# Nanobody substitutions against a putative Fe(2+) transport protein A

A helical phenylalanine sat at the centre of this site on putative Fe(2+) transport protein A from Methanococcales. All structures and binding outcomes here were computed, and none was measured.

Target: MYPLAFAKEGEEVIVKKIDAGCGAMQRLVSMGINIGSKLKVIRNQNGPVIISTKGSNIAIGRGLAMKIMVEDAEYGGENEKL

Starting nanobody: EVQLVESGGGLVQPGGSLTLSCAASGFTSSDYTWAWYRQAPGKKRELVAYINSKNFTDYMDSVKGRFTISRDNAKNSVYLQMNSLRAEDTAVYYCAKVQRTTTGGRYRPKMYWGQGTLVTVSS

Modelled complex:
Amino acid sequence: MYPLAFAKEGEEVIVKKIDAGCGAMQRLVSMGINIGSKLKVIRNQNGPVIISTKGSNIAIGRGLAMKIMVEDAEYGGENEKL
Amino acid sequence: EVQLVESGGGLVQPGGSLTLSCAASGFTSSDYTWAWYRQAPGKKRELVAYINSKNFTDYMDSVKGRFTISRDNAKNSVYLQMNSLRAEDTAVYYCAKVQRTTTGGRYRPKMYWGQGTLVTVSS
């Protein structure tokens, strides 16, 4: 388990834990990002982390990307619990 | 076998400076993200700073402008320069690194941790 901010471009990850306050949590949920969400990392260089989920691109600010804990989708899969 | 070894912790007065170092061995991946975490007594471990493979850096708000993360790829090492230290910076500091390996044909990014080095900021 590691922060989303550490994910490499092209990796697919599953959200395992979100260490954010209630306001940030509600913003993530409104964008369709919850525990168990599968994200593809589109861009992660020197700005916001750009992820794709369900065909939509979402920009995650660096501070929040440090608080979203993920695991690789291939290994971290409890596949039957999606 | 992956190992991370921190050094450079110690006792320092408020307003002082300290440089932490972390050396890695047994890593085989070329795509390295390094991080420094800290854990104060009775508190949750928190991310302090990180540097990605493209040399992008970021910091938690309370240390911005005071701490600088850097790395030396030739020595497989990461550093944390800590300036203008405050009592609230007192913690055990952990080096962390993400290694990306394939195990049994499966791609497996995994985060590895050092043993920690104590930093005490006290008058």
């Amino acid at each position: 388990m590691y922060p989303l901010a550490f994910a490499k471009e092209g990796e697919e990850v599953i959200v395992k834990k979100i260490d954010a306050g209630c306001g940030a949590m509600q913003r993530l949920v409104s964008m369709g990002i919850n525990i168990g969400s599968k994200l593809k990392v589109i861009r992660n260089q020197n700005g916001p982390v750009i992820i794709s989920t369900k065909g939509s691109n979402i920009a995650i600010g660096r501070g929040l990307a440090m608080k979203i804990m993920v695991e690789d989708a291939e290994y971290g899969g409890e596949n039957e619990k999606l | 076998e992956v190992q991370l070894v921190e050094s450079g912790g110690g006792l320092v007065q408020p307003g002082g400076s300290l440089t932490l170092s972390c050396a890695a061995s047994g890593f085989t991946s070329s795509d390295y993200t390094w991080a420094w975490y800290r854990q104060a007594p009775g508190k949750k471990r928190e991310l302090v700073a990180y540097i990605n493979s493209k040399n992008f850096t970021d910091y938690m708000d309370s240390v911005k402008g005071r701490f600088t993360i850097s790395r030396d790829n030739a020595k497989n090492s990461v550093y944390l320069q800590m300036n203008s230290l405050r009592a609230e910076d007192t913690a055990v500091y952990y080096c962390a690194k993400v290694q990306r390996t394939t195990t049994g044909g499966r791609y497996r990014p995994k985060m590895y941790w050092g043993q920690g080095t104590l930093v005490t900021v006290s008058s």

With each chain numbered sequentially, that phenylalanine was target F6, surrounded by binder T33, A35, Y37, L47, Y50, V98 and M111. Around this core, binder D31, D58 and R100 formed salt bridges with target K8, R62 and E11, respectively. Each design introduced substitutions into the parent, the best binder so far.

Design 1. T33S, Y50H, F56L and M111D were a large predicted setback. No reliable pose emerged. In the parent, CDR3 residue M111 had rested against target Y2, P3 and F6. A carboxylate would plausibly be costly in that nonpolar setting, though the other substitutions also altered packing residues.

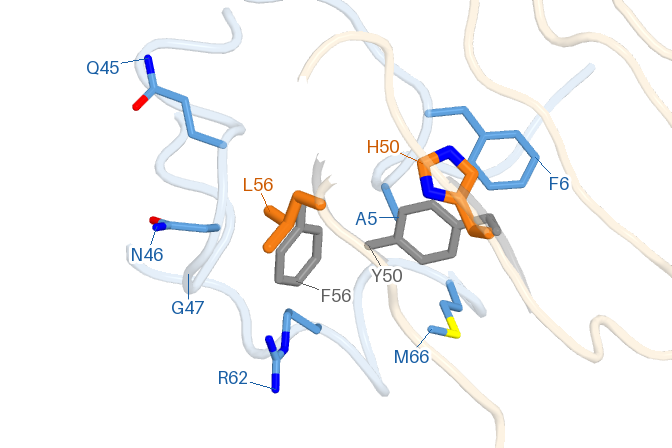
Y50H and F56L are overlaid on the parent's pose near target F6, N46 and M66, with old side chains gray, new ones orange and target residues blue. These views use one predicted model apiece and draw its polar contacts as dashes; only those that persist from model to model count as bonds in the text.

Design 2. I'd sum up the prediction for Y50L, N52F and F56Y as much worse. The binder could not be placed with confidence. In CDR2, N52 had hydrogen-bonded to the backbone of target Q45, which a phenylalanine side chain cannot do, and Y50L removed a ring from target F6 and M66.

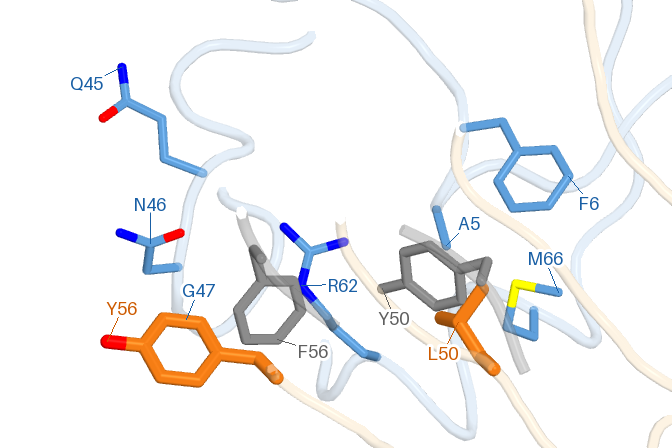
Y50L and F56Y are shown with target F6, Q45, N46 and M66.

Design 3. With D58E, R100T, P109W and M111L, predicted affinity fell sharply. The pose was uncertain. Binder R100 had reached target K8, E11 and the F6 backbone, a span that short, neutral threonine probably could not cover. Tryptophan may also have crowded target Y2 and D72.

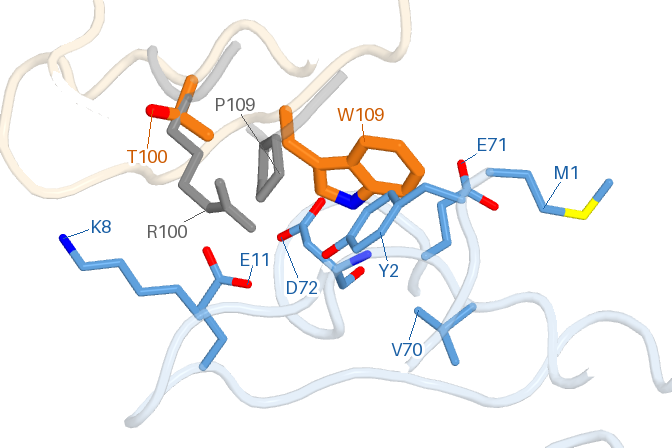
P109W and R100T are overlaid on the parent's pose near target Y2, K8, E11 and D72.

Design 4. F56S, V98L and R100M amounted to a major computed setback. Without a dependable pose, I could only infer why: serine removed the ring lying against target Q45, N46 and R62, and methionine lacked the charge to pair with target E11.

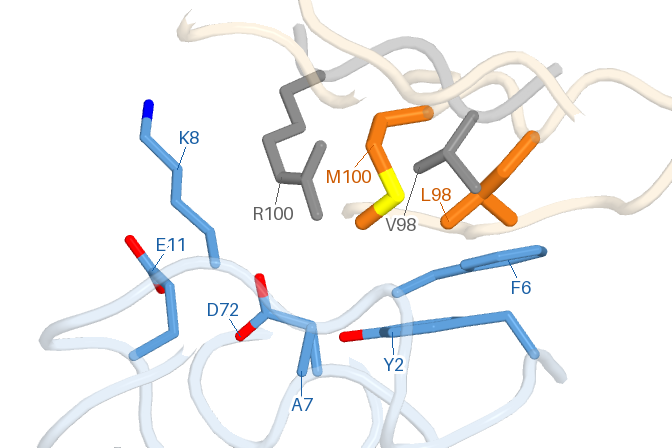
R100M and V98L appear beside target F6, K8 and E11.

Design 5. My verdict on the prediction for Y50L, D58Y, R106S and Y107R was far worse. No convincing complex formed. D58Y removed the partner charge for target R62, while Y107R replaced a tyrosine that had hydrogen-bonded to target E11. Neither could be blamed alone.

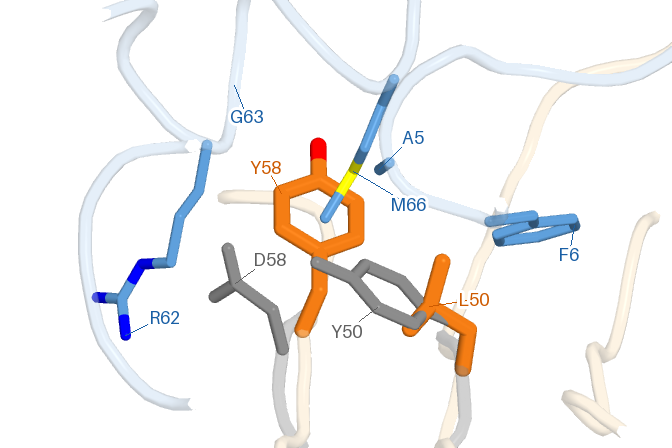
Y50L and D58Y are overlaid on the parent's pose near target F6, R62 and M66.

Design 6. With F56Y, T103V, Y107L and P109A, predicted affinity rose, and this design became the parent. Binder A109 kept the packing against target Y2 and added a backbone hydrogen bond to target D72, perhaps because alanine has the amide hydrogen that proline lacks. Binder Y56 retained target N46 and R62 but lost Q45, L107 gave up target E11, and V103 made no lasting contact. Binder Y32 picked up target K8 and E11, while R100 lost its packing there and its bond to the F6 backbone, but formed salt bridges with target E11 and D72. The credit could not be divided.

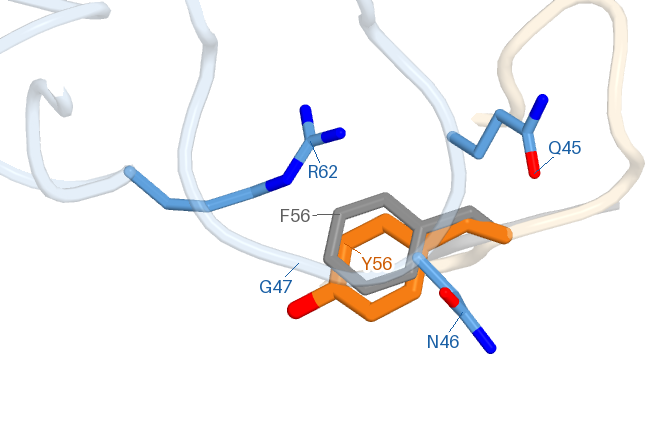
F56Y is shown with target Q45, N46 and R62.

Design 7. Y56N, R100Y and R108G were a predicted setback. In a shifted pose, binder N56 hydrogen-bonded to target N46, and Y100 to the target F6 backbone. These gains apparently did not repay the lost arginine salt bridges, binder R108's packing against target Y75, and binder Y32's contacts.

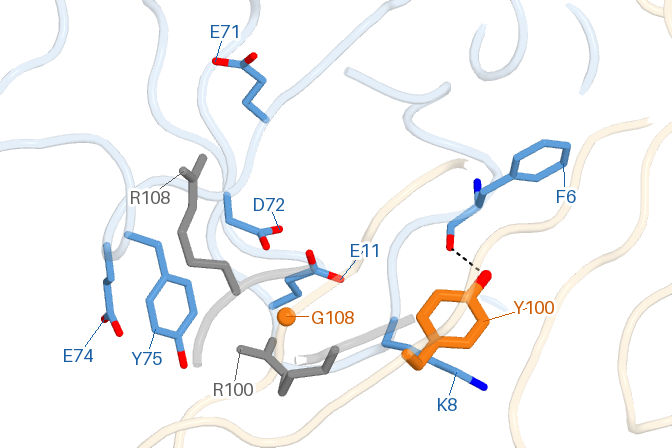
R100Y and R108G appear with target F6, E11, D72 and Y75.

Design 8. In brief, S29T, N52F and R100G were predicted to be much worse. The placement was unreliable. Glycine could not maintain the salt bridges to target E11 and D72, and N52F again removed a polar group beside target Q45.

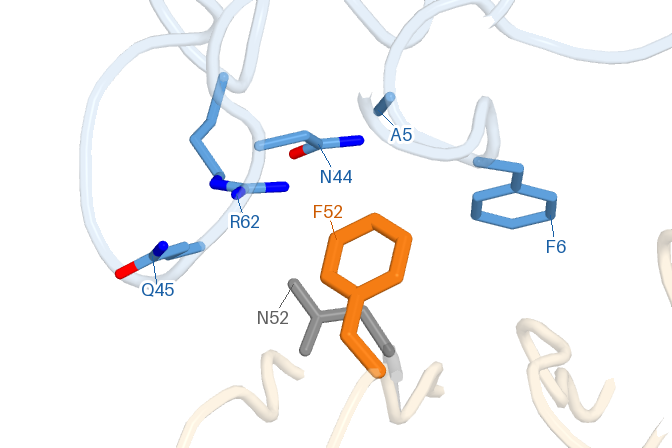
N52F is overlaid on the parent's pose near target F6, N44 and Q45.

Design 9. With S29Q, Y50L and V98L, modelled affinity dropped steeply. Binder L50 still met target F6 and M66 but lost tyrosine's hydrogen bond to target R62. Binder L98 kept valine's partners, target Y2 and F6, and Q29 stayed out of contact. Binder Y32 released target K8 and E11 as R100 regained the target F6 backbone. These modest changes did not explain so large a drop.

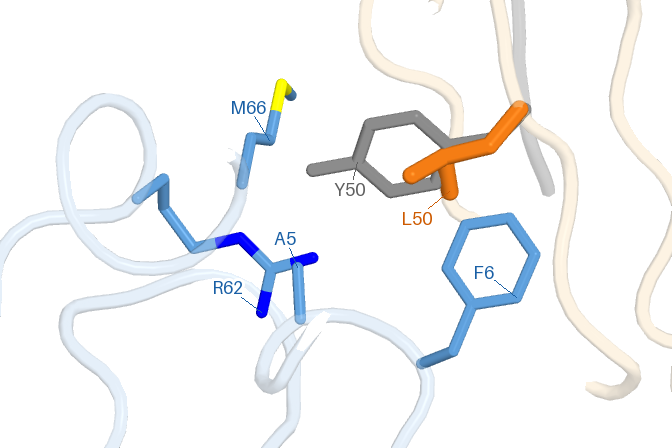
Y50L is shown with target F6, R62 and M66.

Design 10. Y50F, V98L and Q99E were a predicted improvement and were carried forward as the new parent. The pose shifted, and binder F50 lost the hydrogen bond to target R62 but added target A5 to its packing against F6 and M66. Binder L47 gained target P3 and F6, L98 stayed against target Y2 and F6, and E99 made no lasting contact. Design 9 shared V98L, the loss of Y32's contacts and R100's restored backbone bond, so I suspected that the ring at position 50 mattered, although positions 29 and 99 also differed.

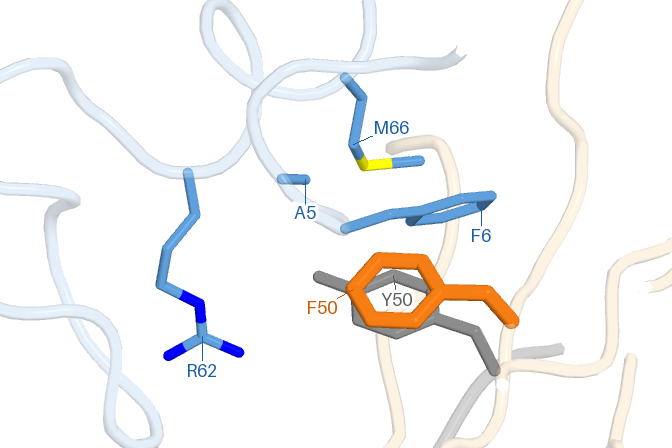
Y50F appears beside target A5, F6, R62 and M66.

Design 11. If I had to sum up the prediction for Y56F, L98V and R100H in a word, it would be worse. Binder H100 hydrogen-bonded to target E11 and the F6 backbone, but the salt bridge was gone. The smaller V98 lost target Y2, and binder M111 left target F6 for P3. Added packing between binder F56 and target R62 apparently could not compensate.

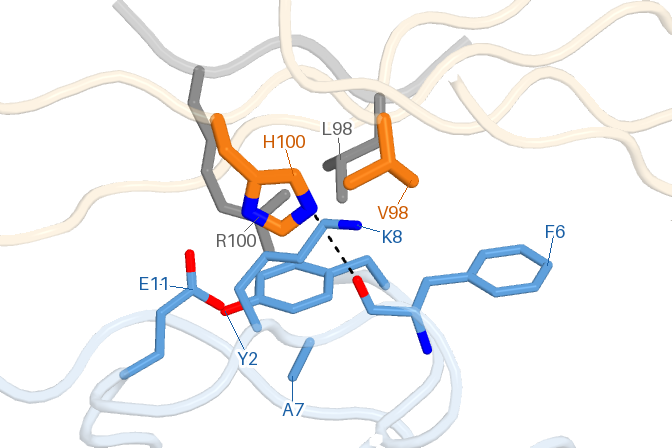
R100H and L98V are shown with target Y2, F6, K8 and E11.

Design 12. With F50Y, N55G, L98D and T102L, expected affinity fell a long way. No trustworthy pose remained. Binder positions 55 and 102 had lain outside the interface, and tyrosine had served at 50 before. I therefore suspected L98D, which put a charge where leucine had met the rings of target Y2 and F6.

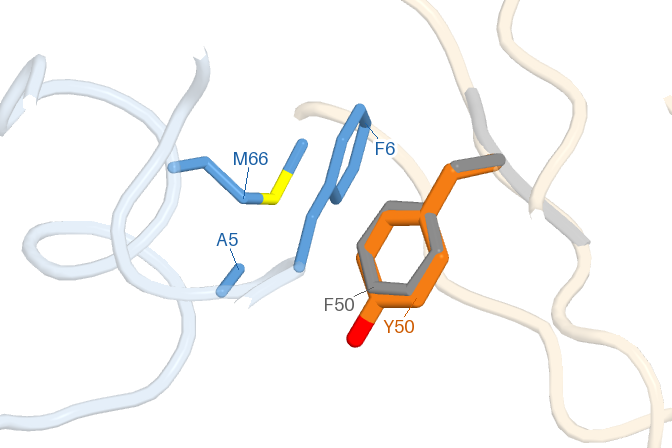
F50Y is overlaid on the parent's pose near target A5, F6 and M66.

Design 13. S30D, F50Y and L98D were another severe predicted setback. The pose was again unresolved. Binder S30 had made no lasting contact, which pointed toward the two substitutions shared with design 12, both beside target F6.

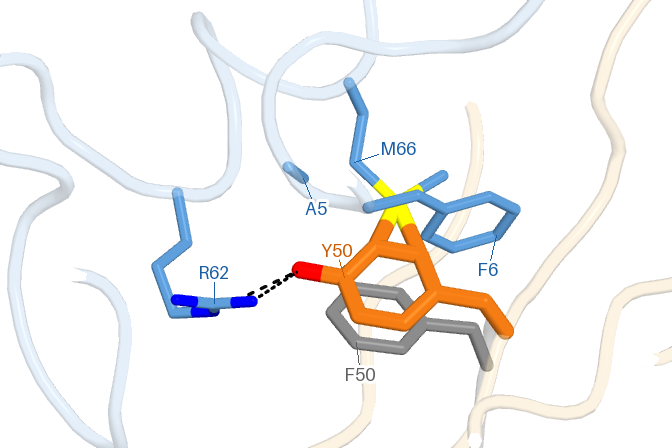
F50Y appears with target A5, F6, R62 and M66.

Design 14. I'd call the prediction for S30D, T33V, F50Y and L98D far worse. This was design 13 plus T33V, which swapped a hydroxyl for a methyl beside target F6. The extra hydrophobicity did not restore a credible pose.

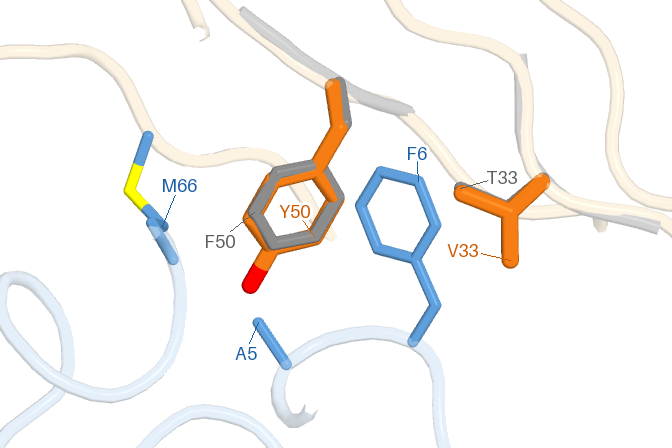
F50Y and T33V are overlaid on the parent's pose near target A5, F6 and M66.

Design 15. With F50Y, R100Q and R106K, computed affinity fell sharply. Binder Y50 preserved the packing against target A5, F6 and M66, so the damage probably lay in CDR3. There Q100 only grazed target K8, losing target E11 and the F6 backbone, while K106 gave up target Y75 and merely brushed E74.

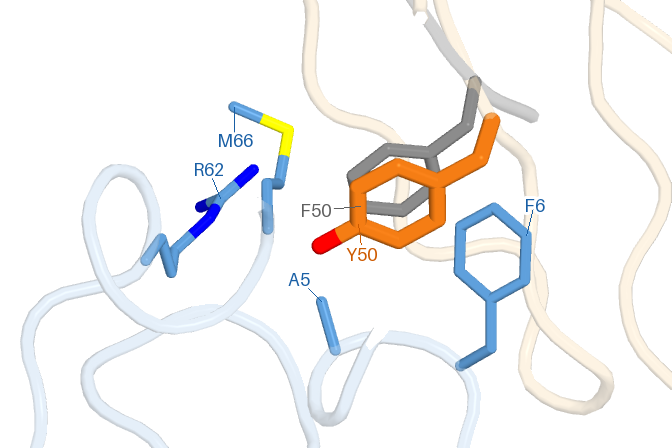
F50Y is shown beside target A5, F6 and M66.

Design 16. Y56F, T57I, L98V and R100H made a large modelled setback. As in design 11, binder H100 lacked the salt bridge to target E11, but V98 now only skimmed target Y2 and F6. T57I alone distinguished the two designs, so it appeared to deepen the loss. Threonine had scarcely reached target R62, suggesting an indirect effect.

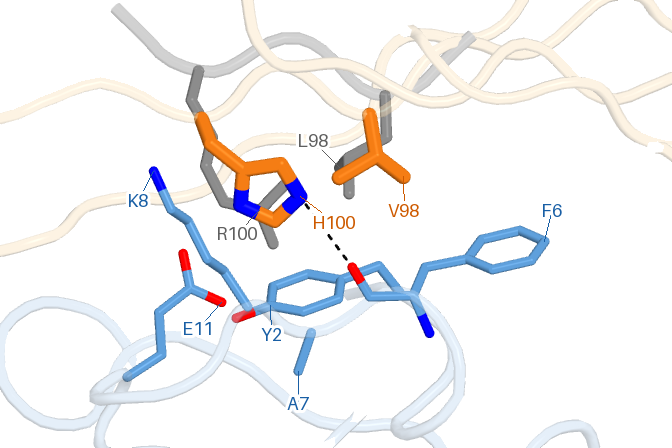
R100H and L98V appear with target Y2, F6, A7 and E11.

Design 17. In short, F50I, D58P and R106Y were predicted to be much worse. The binder found no clear placement. It had lost the ring against target F6, the acid paired with target R62 and the arginine against target Y75, and proline may also have strained its backbone.

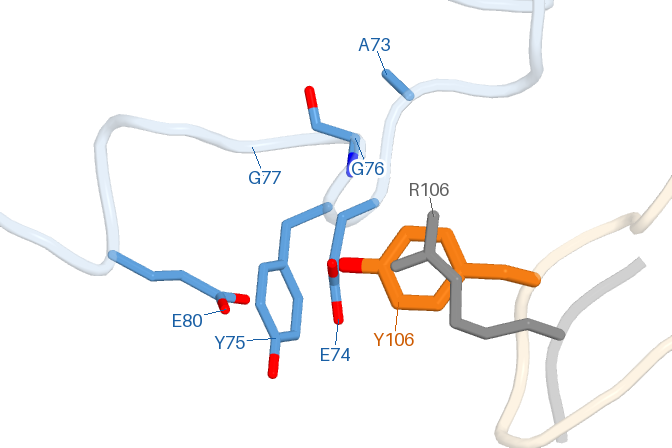
R106Y is overlaid on the parent's pose near target E74 and Y75.

Design 18. With F50Q, R108D and A109Y, predicted affinity plunged. The pose was too doubtful to interpret, but each substitution was suspect. Glutamine brought polarity to the patch around target F6, aspartate could repel target D72 and E74, and tyrosine might not fit beside target Y2.

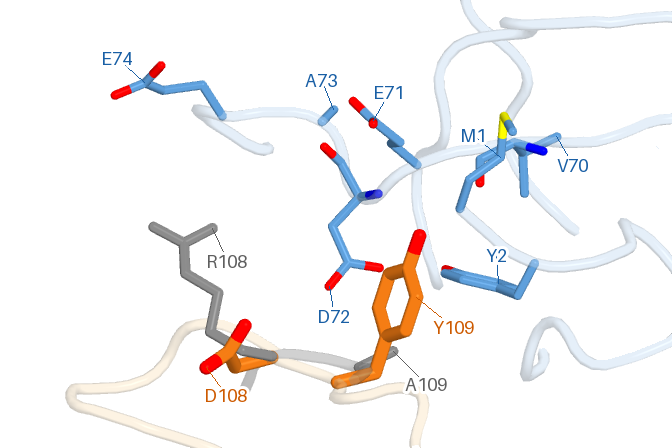
A109Y and R108D are overlaid on the parent's pose near target Y2, D72 and E74.

Design 19. K54R, N55G, T57I and L98D were a heavy predicted setback. No reliable complex emerged. Of the replaced residues, only L98 had packed firmly, against target Y2 and F6. Aspartate there had now fared badly with and without F50Y, consistent with a penalty for burying charge.

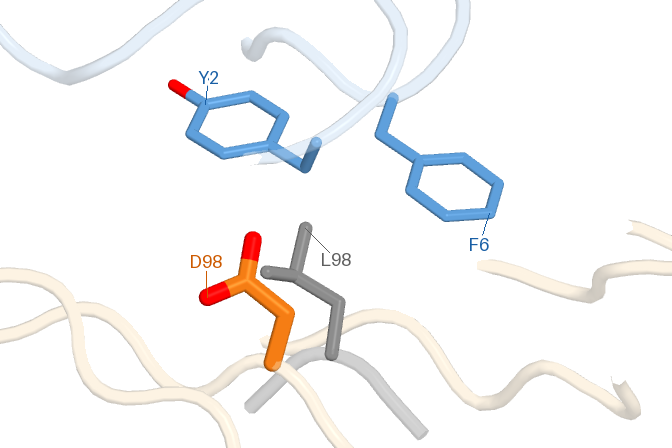
L98D is shown with target Y2 and F6.

Design 10 was the best overall, carrying Y50F, F56Y, V98L, Q99E, T103V, Y107L and P109A. It was predicted to bind far better than the start, with moderate confidence in its interface.

Final nanobody: EVQLVESGGGLVQPGGSLTLSCAASGFTSSDYTWAWYRQAPGKKRELVAFINSKNYTDYMDSVKGRFTISRDNAKNSVYLQMNSLRAEDTAVYYCAKLERTTVGGRLRAKMYWGQGTLVTVSS

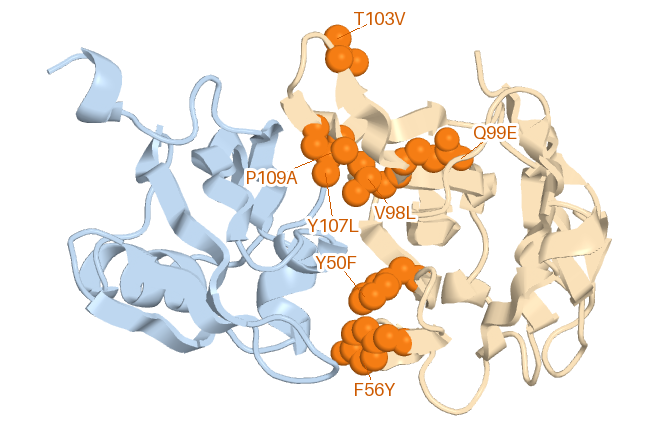
The final complex is shown with the target pale blue, the binder pale orange and substituted side chains as orange spheres.

The predictions favored a nonpolar enclosure for target F6 and its neighbours Y2 and M66: phenylalanine at binder position 50 and leucine at 98, supported by T33, A35, L47 and M111. At the rim, they favored arginine at 100 for target E11, retained acids at 31 and 58 for target K8 and R62, an aromatic at 56 against target N46, and a small residue at 109 whose backbone could reach target D72.

Because substitutions came in groups, these preferences remained inferences. The predictions argued against aspartate at binder position 98, aliphatic or small polar side chains at 50, bulky rings at 52 or 109, isoleucine at 57, and every replacement tried for binder D58 or R100.